# Substitutions in a nanobody against molybdopterin converting factor

The target is the small subunit of molybdopterin converting factor.

Target sequence: MSVKVLIPTPLQKLTRDQAMLECHATSISELLDSLEEDCPGIKGRLCDESGQLRRFINFYVNNEDIRFLDGPQTPLQDGDEVSIIPAIAGG

Starting nanobody, numbered sequentially along the chain: QLQLVESGGGLVQAGGSLRLSCTASGSTDLMGWFRQGPGKEREFVASIVVIDGFTYYVDSVKGRFTISRDNAKNTLYLQMNSLKSEDTAVYYCAAVQEYYSGYSVHWGKGTRVTVSS

Predicted complex (target, then binder):
Amino acid sequence: MSVKVLIPTPLQKLTRDQAMLECHATSISELLDSLEEDCPGIKGRLCDESGQLRRFINFYVNNEDIRFLDGPQTPLQDGDEVSIIPAIAGG
Amino acid sequence: QLQLVESGGGLVQAGGSLRLSCTASGSTDLMGWFRQGPGKEREFVASIVVIDGFTYYVDSVKGRFTISRDNAKNTLYLQMNSLKSEDTAVYYCAAVQEYYSGYSVHWGKGTRVTVSS
């Protein structure tokens, strides 16, 4: 599945200054692996050491927070738009 | 168990406005509104992240609907302006509580909105 990934400004130095990437993935979990192959180091910013998504990073599929969906197993369809938004949480 | 109580639904003429409310019985980390129209699947409408106030909207409501929250009252709002017949639905409040190794999703019973032409 070909999806658009919107990259937040703080991570764009890992994506060659690109705010949007096109990736192939069938789930959010697979998308994280695809992003790491294209942009080494980015998964470490999005996941903790156990591979779980960091609580202060929000993922949206077509404007819906994946926590309302299936979390990391949320399926992706061709043409989906995934947004990665860091929270301003002080934690 | 976290309880979510919606109110504010009703019958309104196209072009009119309604304000929905949802009071949560405890703290939440993410709240949102979903709706289910006649013969349709439940769909996302808007969400707000509690700690920093980030909002997202489905494209069909951008510029017309505003999600907001009163932190002191644990109350979520949806201000719906310029209502259209296609906005007719049962509107559901949803909330996410995060804890150590996961999260839970909670749903209200819904409040009906009918937009007449």

All structures and binding effects described here are computed rather than measured.

1. Ser101 of the starting binder, the first template, has no steady contact with the target. Is S101H deleterious to binding? Yes, it is predicted to be deleterious. The variant cannot be placed reliably on the target, and the contacts offer no explanation.

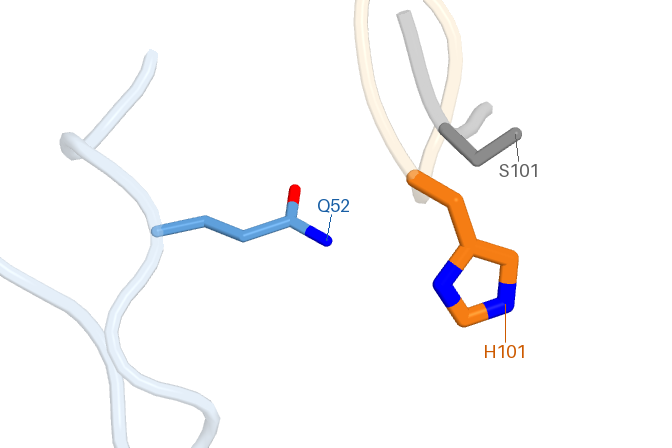
S101H near target Gln52, with the old side chain in gray, the new one in orange and the target in blue. These views use one predicted model apiece and draw its polar contacts as dashes; the description keeps to bonds found in a majority of the models.

2. Binder Tyr99 hydrogen-bonds through its backbone to target Arg55. How does Y99D affect recognition of the target? Predicted recognition suffers, and the binding geometry becomes uncertain. Aspartate could make the same backbone bond, so the cause probably lies in losing the tyrosine side chain or adding a charge.

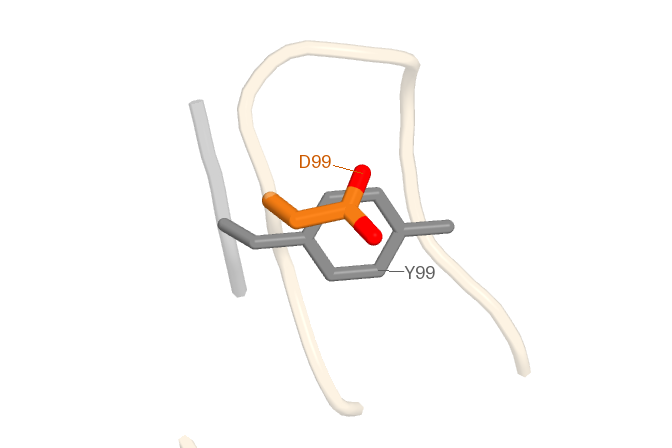
Y99D, with no target residue close enough to be drawn.

3. Binder Ala95 only grazes target Phe68, while binder Tyr99 has its backbone bond to target Arg55. Would you expect A95S+Y99H to loosen the binder's hold? Yes, the modelled hold loosens, with no dependable arrangement of the complex. Losing tyrosine may again matter, but the two substitutions cannot be judged separately.

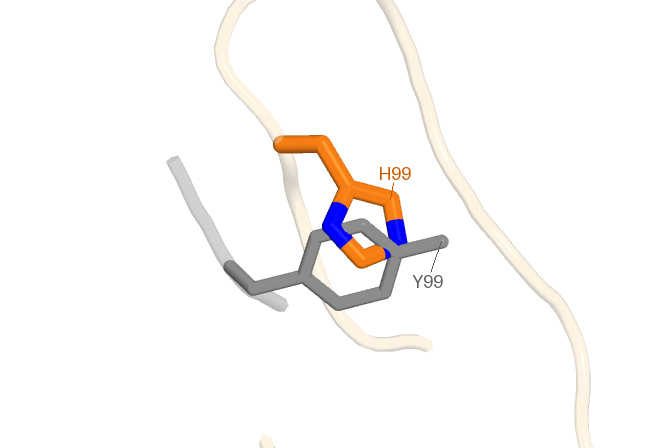
Y99H, with no target residue within drawing range.

4. Binder Tyr103 rests against target Arg67 and hydrogen-bonds to the backbone of target Gly71. Should you expect Y103R to leave binding intact, or change it? Predicted binding stays about the same, and the template is kept. Arg103 still lies against target Arg67, but the hydrogen bond goes, as does the contact of binder Asp52 with target Ala87. Arginine's long side chain may stand in for the ring's packing.

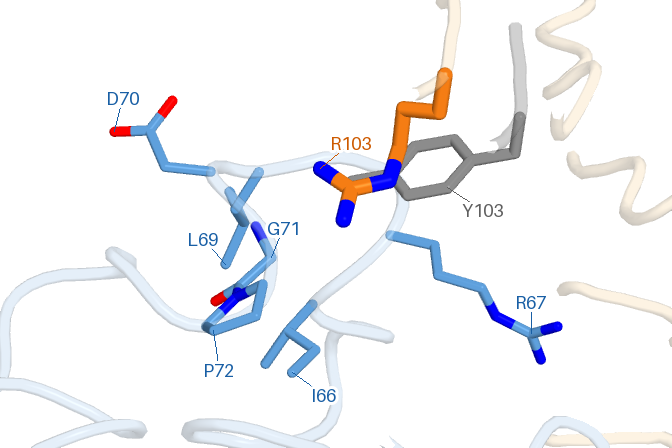
Y103R beside target Ile66, Arg67, Gly71 and Pro72.

5. Binder Tyr56 touches target Tyr60, Asn63 and Ile85, and binder Glu98 forms a salt bridge with target Arg67. Is binding enhanced by Y56N+E98D? Yes, computed binding is enhanced, and this variant becomes the template. Asn56 keeps target Tyr60 and Asn63 but not Ile85, and Asp98 has no steady partner. Binder Tyr99 and Tyr100 gain packing against target Arg55, binder Tyr103 reaches target Pro72, and binder Phe44 leaves target Asn63. The shorter side chains may let the binder settle differently, though neither can be credited from this variant alone.

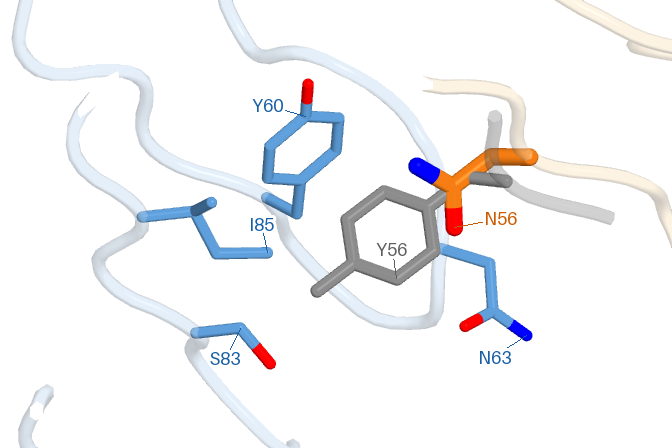
Y56N beside target Tyr60, Asn63, Ser83 and Ile85.

6. Binder Asp52 touches target Ala87 and hydrogen-bonds to the backbone of target Ile88. Is D52N deleterious to binding? Yes, the prediction is strongly unfavorable, and no trustworthy complex emerges. Since asparagine is nearly the same size, the charged carboxylate may be the better partner for this loop's backbone.

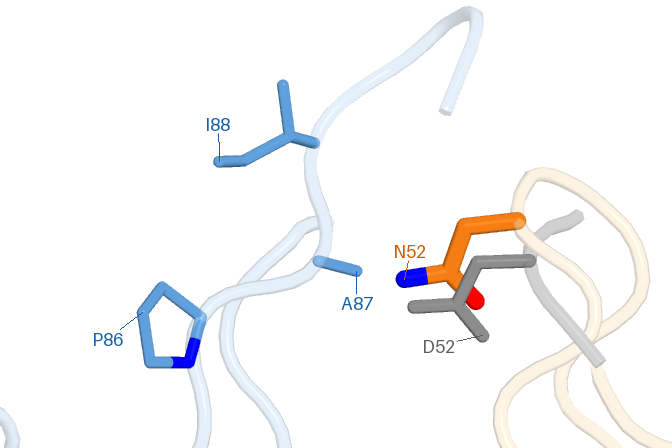
D52N beside target Pro86, Ala87 and Ile88.

7. Binder Phe54 lies against target Tyr60 and Ile85. What does F54R do to recognition? Modelled recognition suffers badly, leaving the new contacts uncertain. A charged side chain is probably a poor replacement for a ring on this aromatic and aliphatic patch of the target's strands.

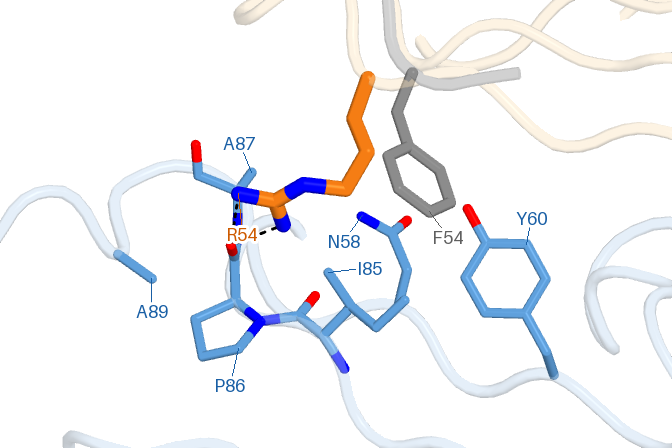
F54R with target Asn58, Tyr60 and Ile85 among its neighbors.

8. In the current template, binder Ser101 still lacks a steady target partner. Would you expect S101H to loosen the hold here? Yes, it is predicted to loosen. His101 finds no steady partner either, so direct contacts do not explain the loss.

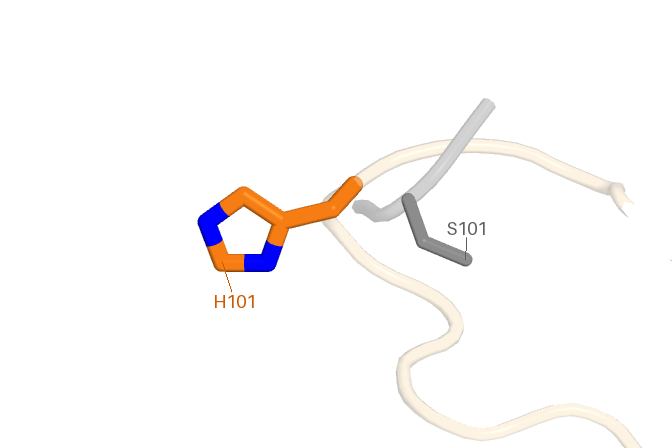
S101H, with no target residue near enough to show.

9. Binder Phe54 covers target Tyr60 and Ile85, whereas binder Ser101 makes no lasting contact. Should you expect F54R+S101H to leave binding intact, or change it? Computed binding changes much for the worse, without a reliable placement of the binder. Each substitution is unfavorable alone, and pairing them brings no rescue.

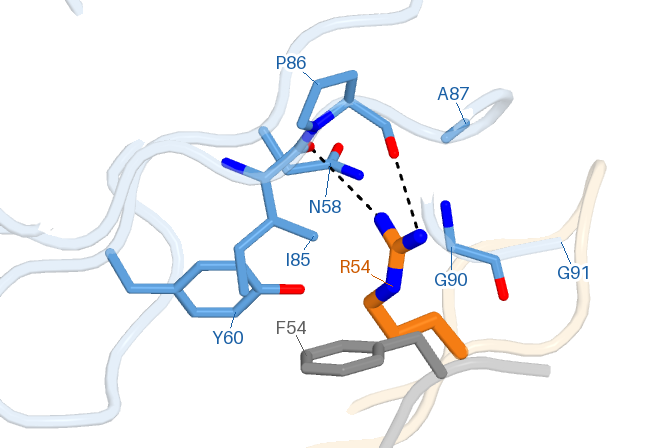
F54R near target Tyr60, Ile85, Pro86 and Ala87.

10. Binder Leu30 nestles against target Asp65, Arg67 and Phe68. Is binding enhanced by L30K? No, predicted binding is greatly diminished, and the complex is poorly defined. Although lysine could in principle pair with target Asp65, it probably sacrifices nonpolar packing and brings a like charge near target Arg67.

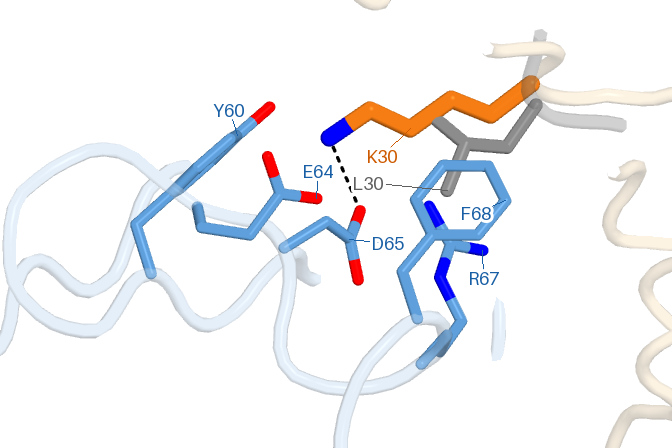
L30K beside target Glu64, Asp65, Arg67 and Phe68.

11. Binder Leu30 meets target Asp65, Arg67 and Phe68, and binder Asp52 engages target Ala87 and Ile88. Is L30W+D52F deleterious to binding? Yes, severely so in the prediction, which gives no dependable geometry. Tryptophan may crowd its site, and phenylalanine cannot supply aspartate's hydrogen bond, but the share of each is unknown.

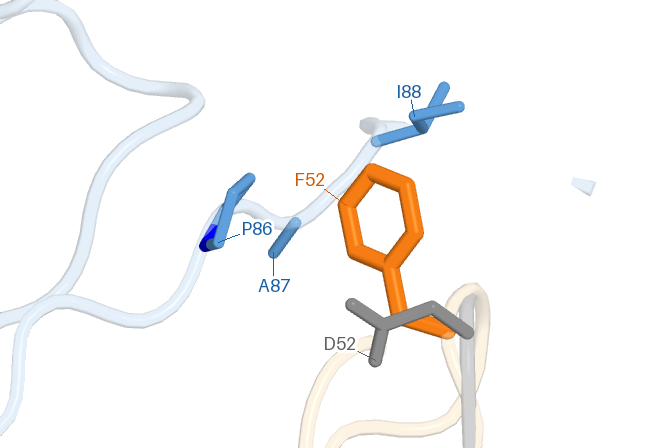
D52F near target Pro86, Ala87 and Ile88, with the old binder laid onto the new pose.

12. In this template, binder Tyr99 leans on target Arg55 and Arg67. How does Y99F affect recognition? Predicted recognition suffers greatly, and the new ring cannot be located with confidence. Only the hydroxyl is removed, which suggests that it supports a polar interaction or the loop's shape, though the contacts do not show which.

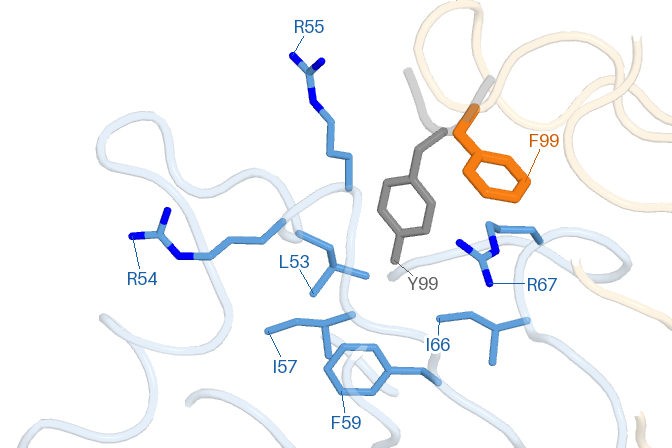
Y99F with target Arg54, Arg55, Ile66 and Arg67 nearby.

13. Binder Leu30 sits against target Asp65, Arg67 and Phe68. Would you expect L30F to loosen the hold? Yes, the computed hold loosens sharply, with no clear binding mode. Being nonpolar is apparently not enough: the lysine, tryptophan and phenylalanine variants are all consistent with a site that suits leucine's size and shape.

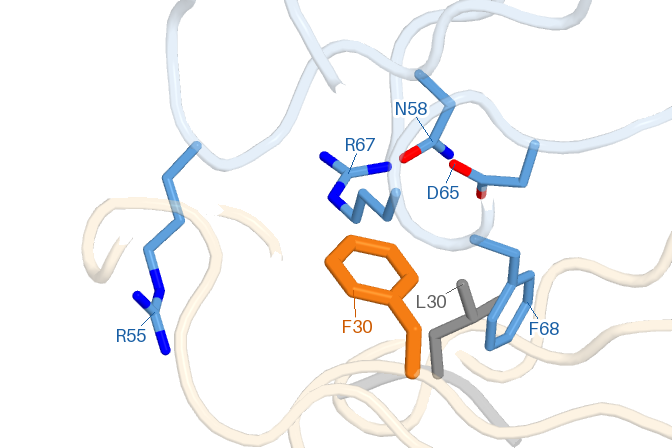
L30F beside target Asp65, Arg67 and Phe68.

14. Binder Met31 just brushes target Phe68, and binder Val96 presses against target Arg67 and Phe68. Should you expect M31W+V96Q to leave binding intact, or change it? It is predicted to change greatly for the worse, and the interface becomes uncertain. Added bulk or polarity may disturb the packing around target Phe68, but neither substitution is isolated.

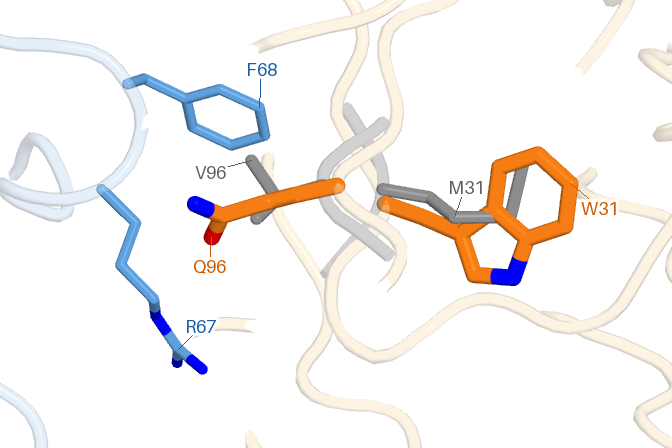
M31W+V96Q beside target Arg67 and Phe68.

15. Binder Tyr100 lies against target Arg55. Is binding enhanced by Y100E? Yes, predicted binding is greatly enhanced, and this variant becomes the template. Glu100 itself has no steady target contact. However, binder Asp98 gains a salt bridge with target Arg67, and binder Tyr103 trades packing against target Gly71 and Pro72 for a hydrogen bond to the Gly71 backbone. Binder Tyr99 loses its packing against target Arg55. The benefit may come from a repositioned loop, perhaps helped by negative charge near the target's arginines.

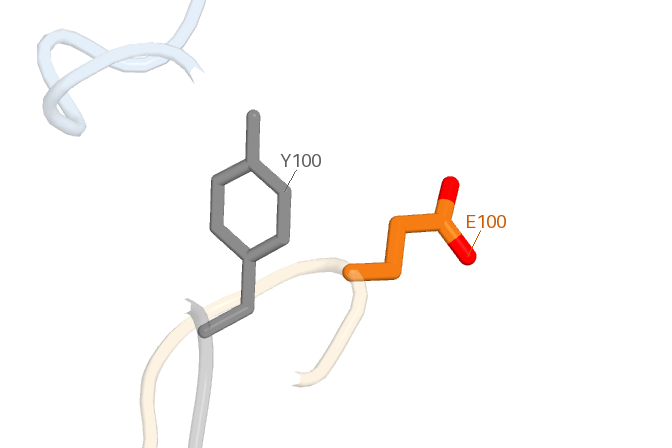
Y100E, with the old binder laid onto the new pose and no target residue close enough to be drawn.

16. Binder Asp52 now only skims target Ala87 and Ile88, while binder Asn56 touches target Tyr60 and Asn63. Is D52N+N56Y deleterious to binding? Yes, it is computed to be highly deleterious. Asn52 lightly touches target Pro86, Ala87 and Ile88, and Tyr56 keeps the partners of Asn56, but binder Phe54 loses target Tyr60. The larger tyrosine may displace Phe54, although D52N, unfavorable alone in the previous template, could also account for the decline.

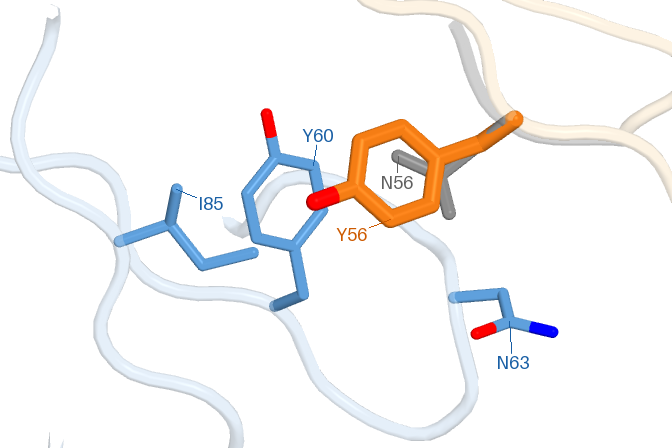
N56Y beside target Tyr60, Asn63 and Ile85.

17. Binder Tyr103 contacts target Arg67 and hydrogen-bonds to the backbone of target Gly71. What effect does Y103F have on recognition? Modelled recognition suffers. Phe103 touches both residues without the hydrogen bond, and binder Asp98 adds packing against target Arg67. The hydroxyl probably helps, yet Y103R loses that bond at no clear cost in the first template, so a polar tip may matter more than this particular bond.

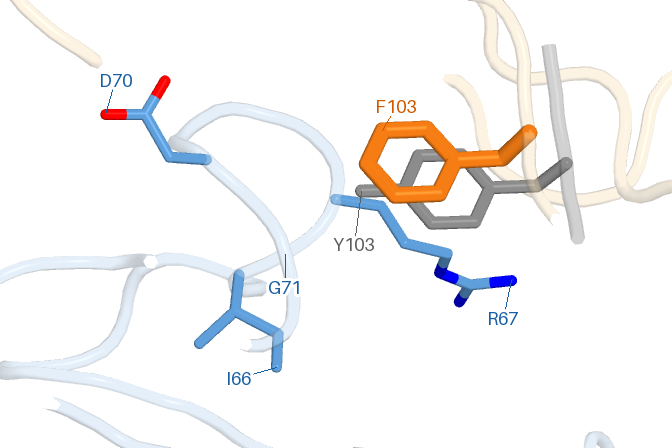
Y103F beside target Ile66, Arg67, Asp70 and Gly71.

The best design carries Y56N+E98D+Y100E, has a confidently modelled interface and is predicted to bind far better than the starting nanobody.

Final sequence: QLQLVESGGGLVQAGGSLRLSCTASGSTDLMGWFRQGPGKEREFVASIVVIDGFTNYVDSVKGRFTISRDNAKNTLYLQMNSLKSEDTAVYYCAAVQDYESGYSVHWGKGTRVTVSS

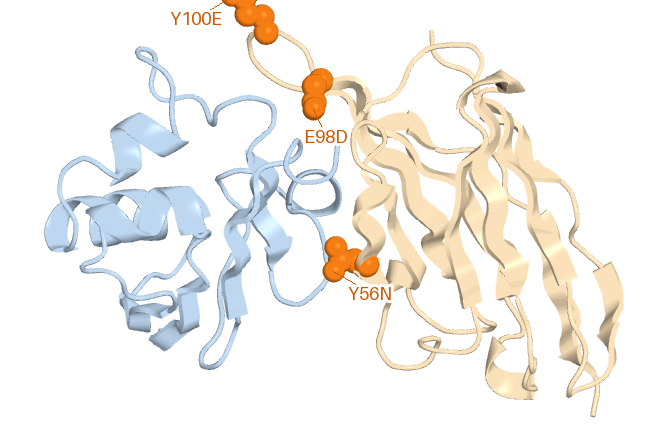
The final complex, with the target in pale blue, the binder in pale orange and the side chains changed by Y56N+E98D+Y100E as orange spheres.

The predictions favor a nonpolar cradle for the target's helical Phe68, formed by binder Leu30, Phe34, Ala94, Val96 and Val105, with binder Phe44 against target Glu64. On the target's strands, they favor binder Phe54 over target Tyr60 and Ile85, alongside a small polar binder Asn56 touching target Tyr60 and Asn63. The target's arginines take acidic partners: binder Asp29 pairs with Arg55 and binder Asp98 with Arg67, while glutamate at binder position 100 seems to help indirectly. Binder position 103 appears to suit a large side chain with a polar tip, such as tyrosine, lying against target Arg67.

The predictions argue against lysine or an aromatic ring at binder position 30, arginine at 54, histidine at 101, and enlarging 31 and 96 together. They also favor keeping binder Asp52 and Tyr99: neither is a main contact in the final complex, yet every variant that replaces either is predicted to bind less well.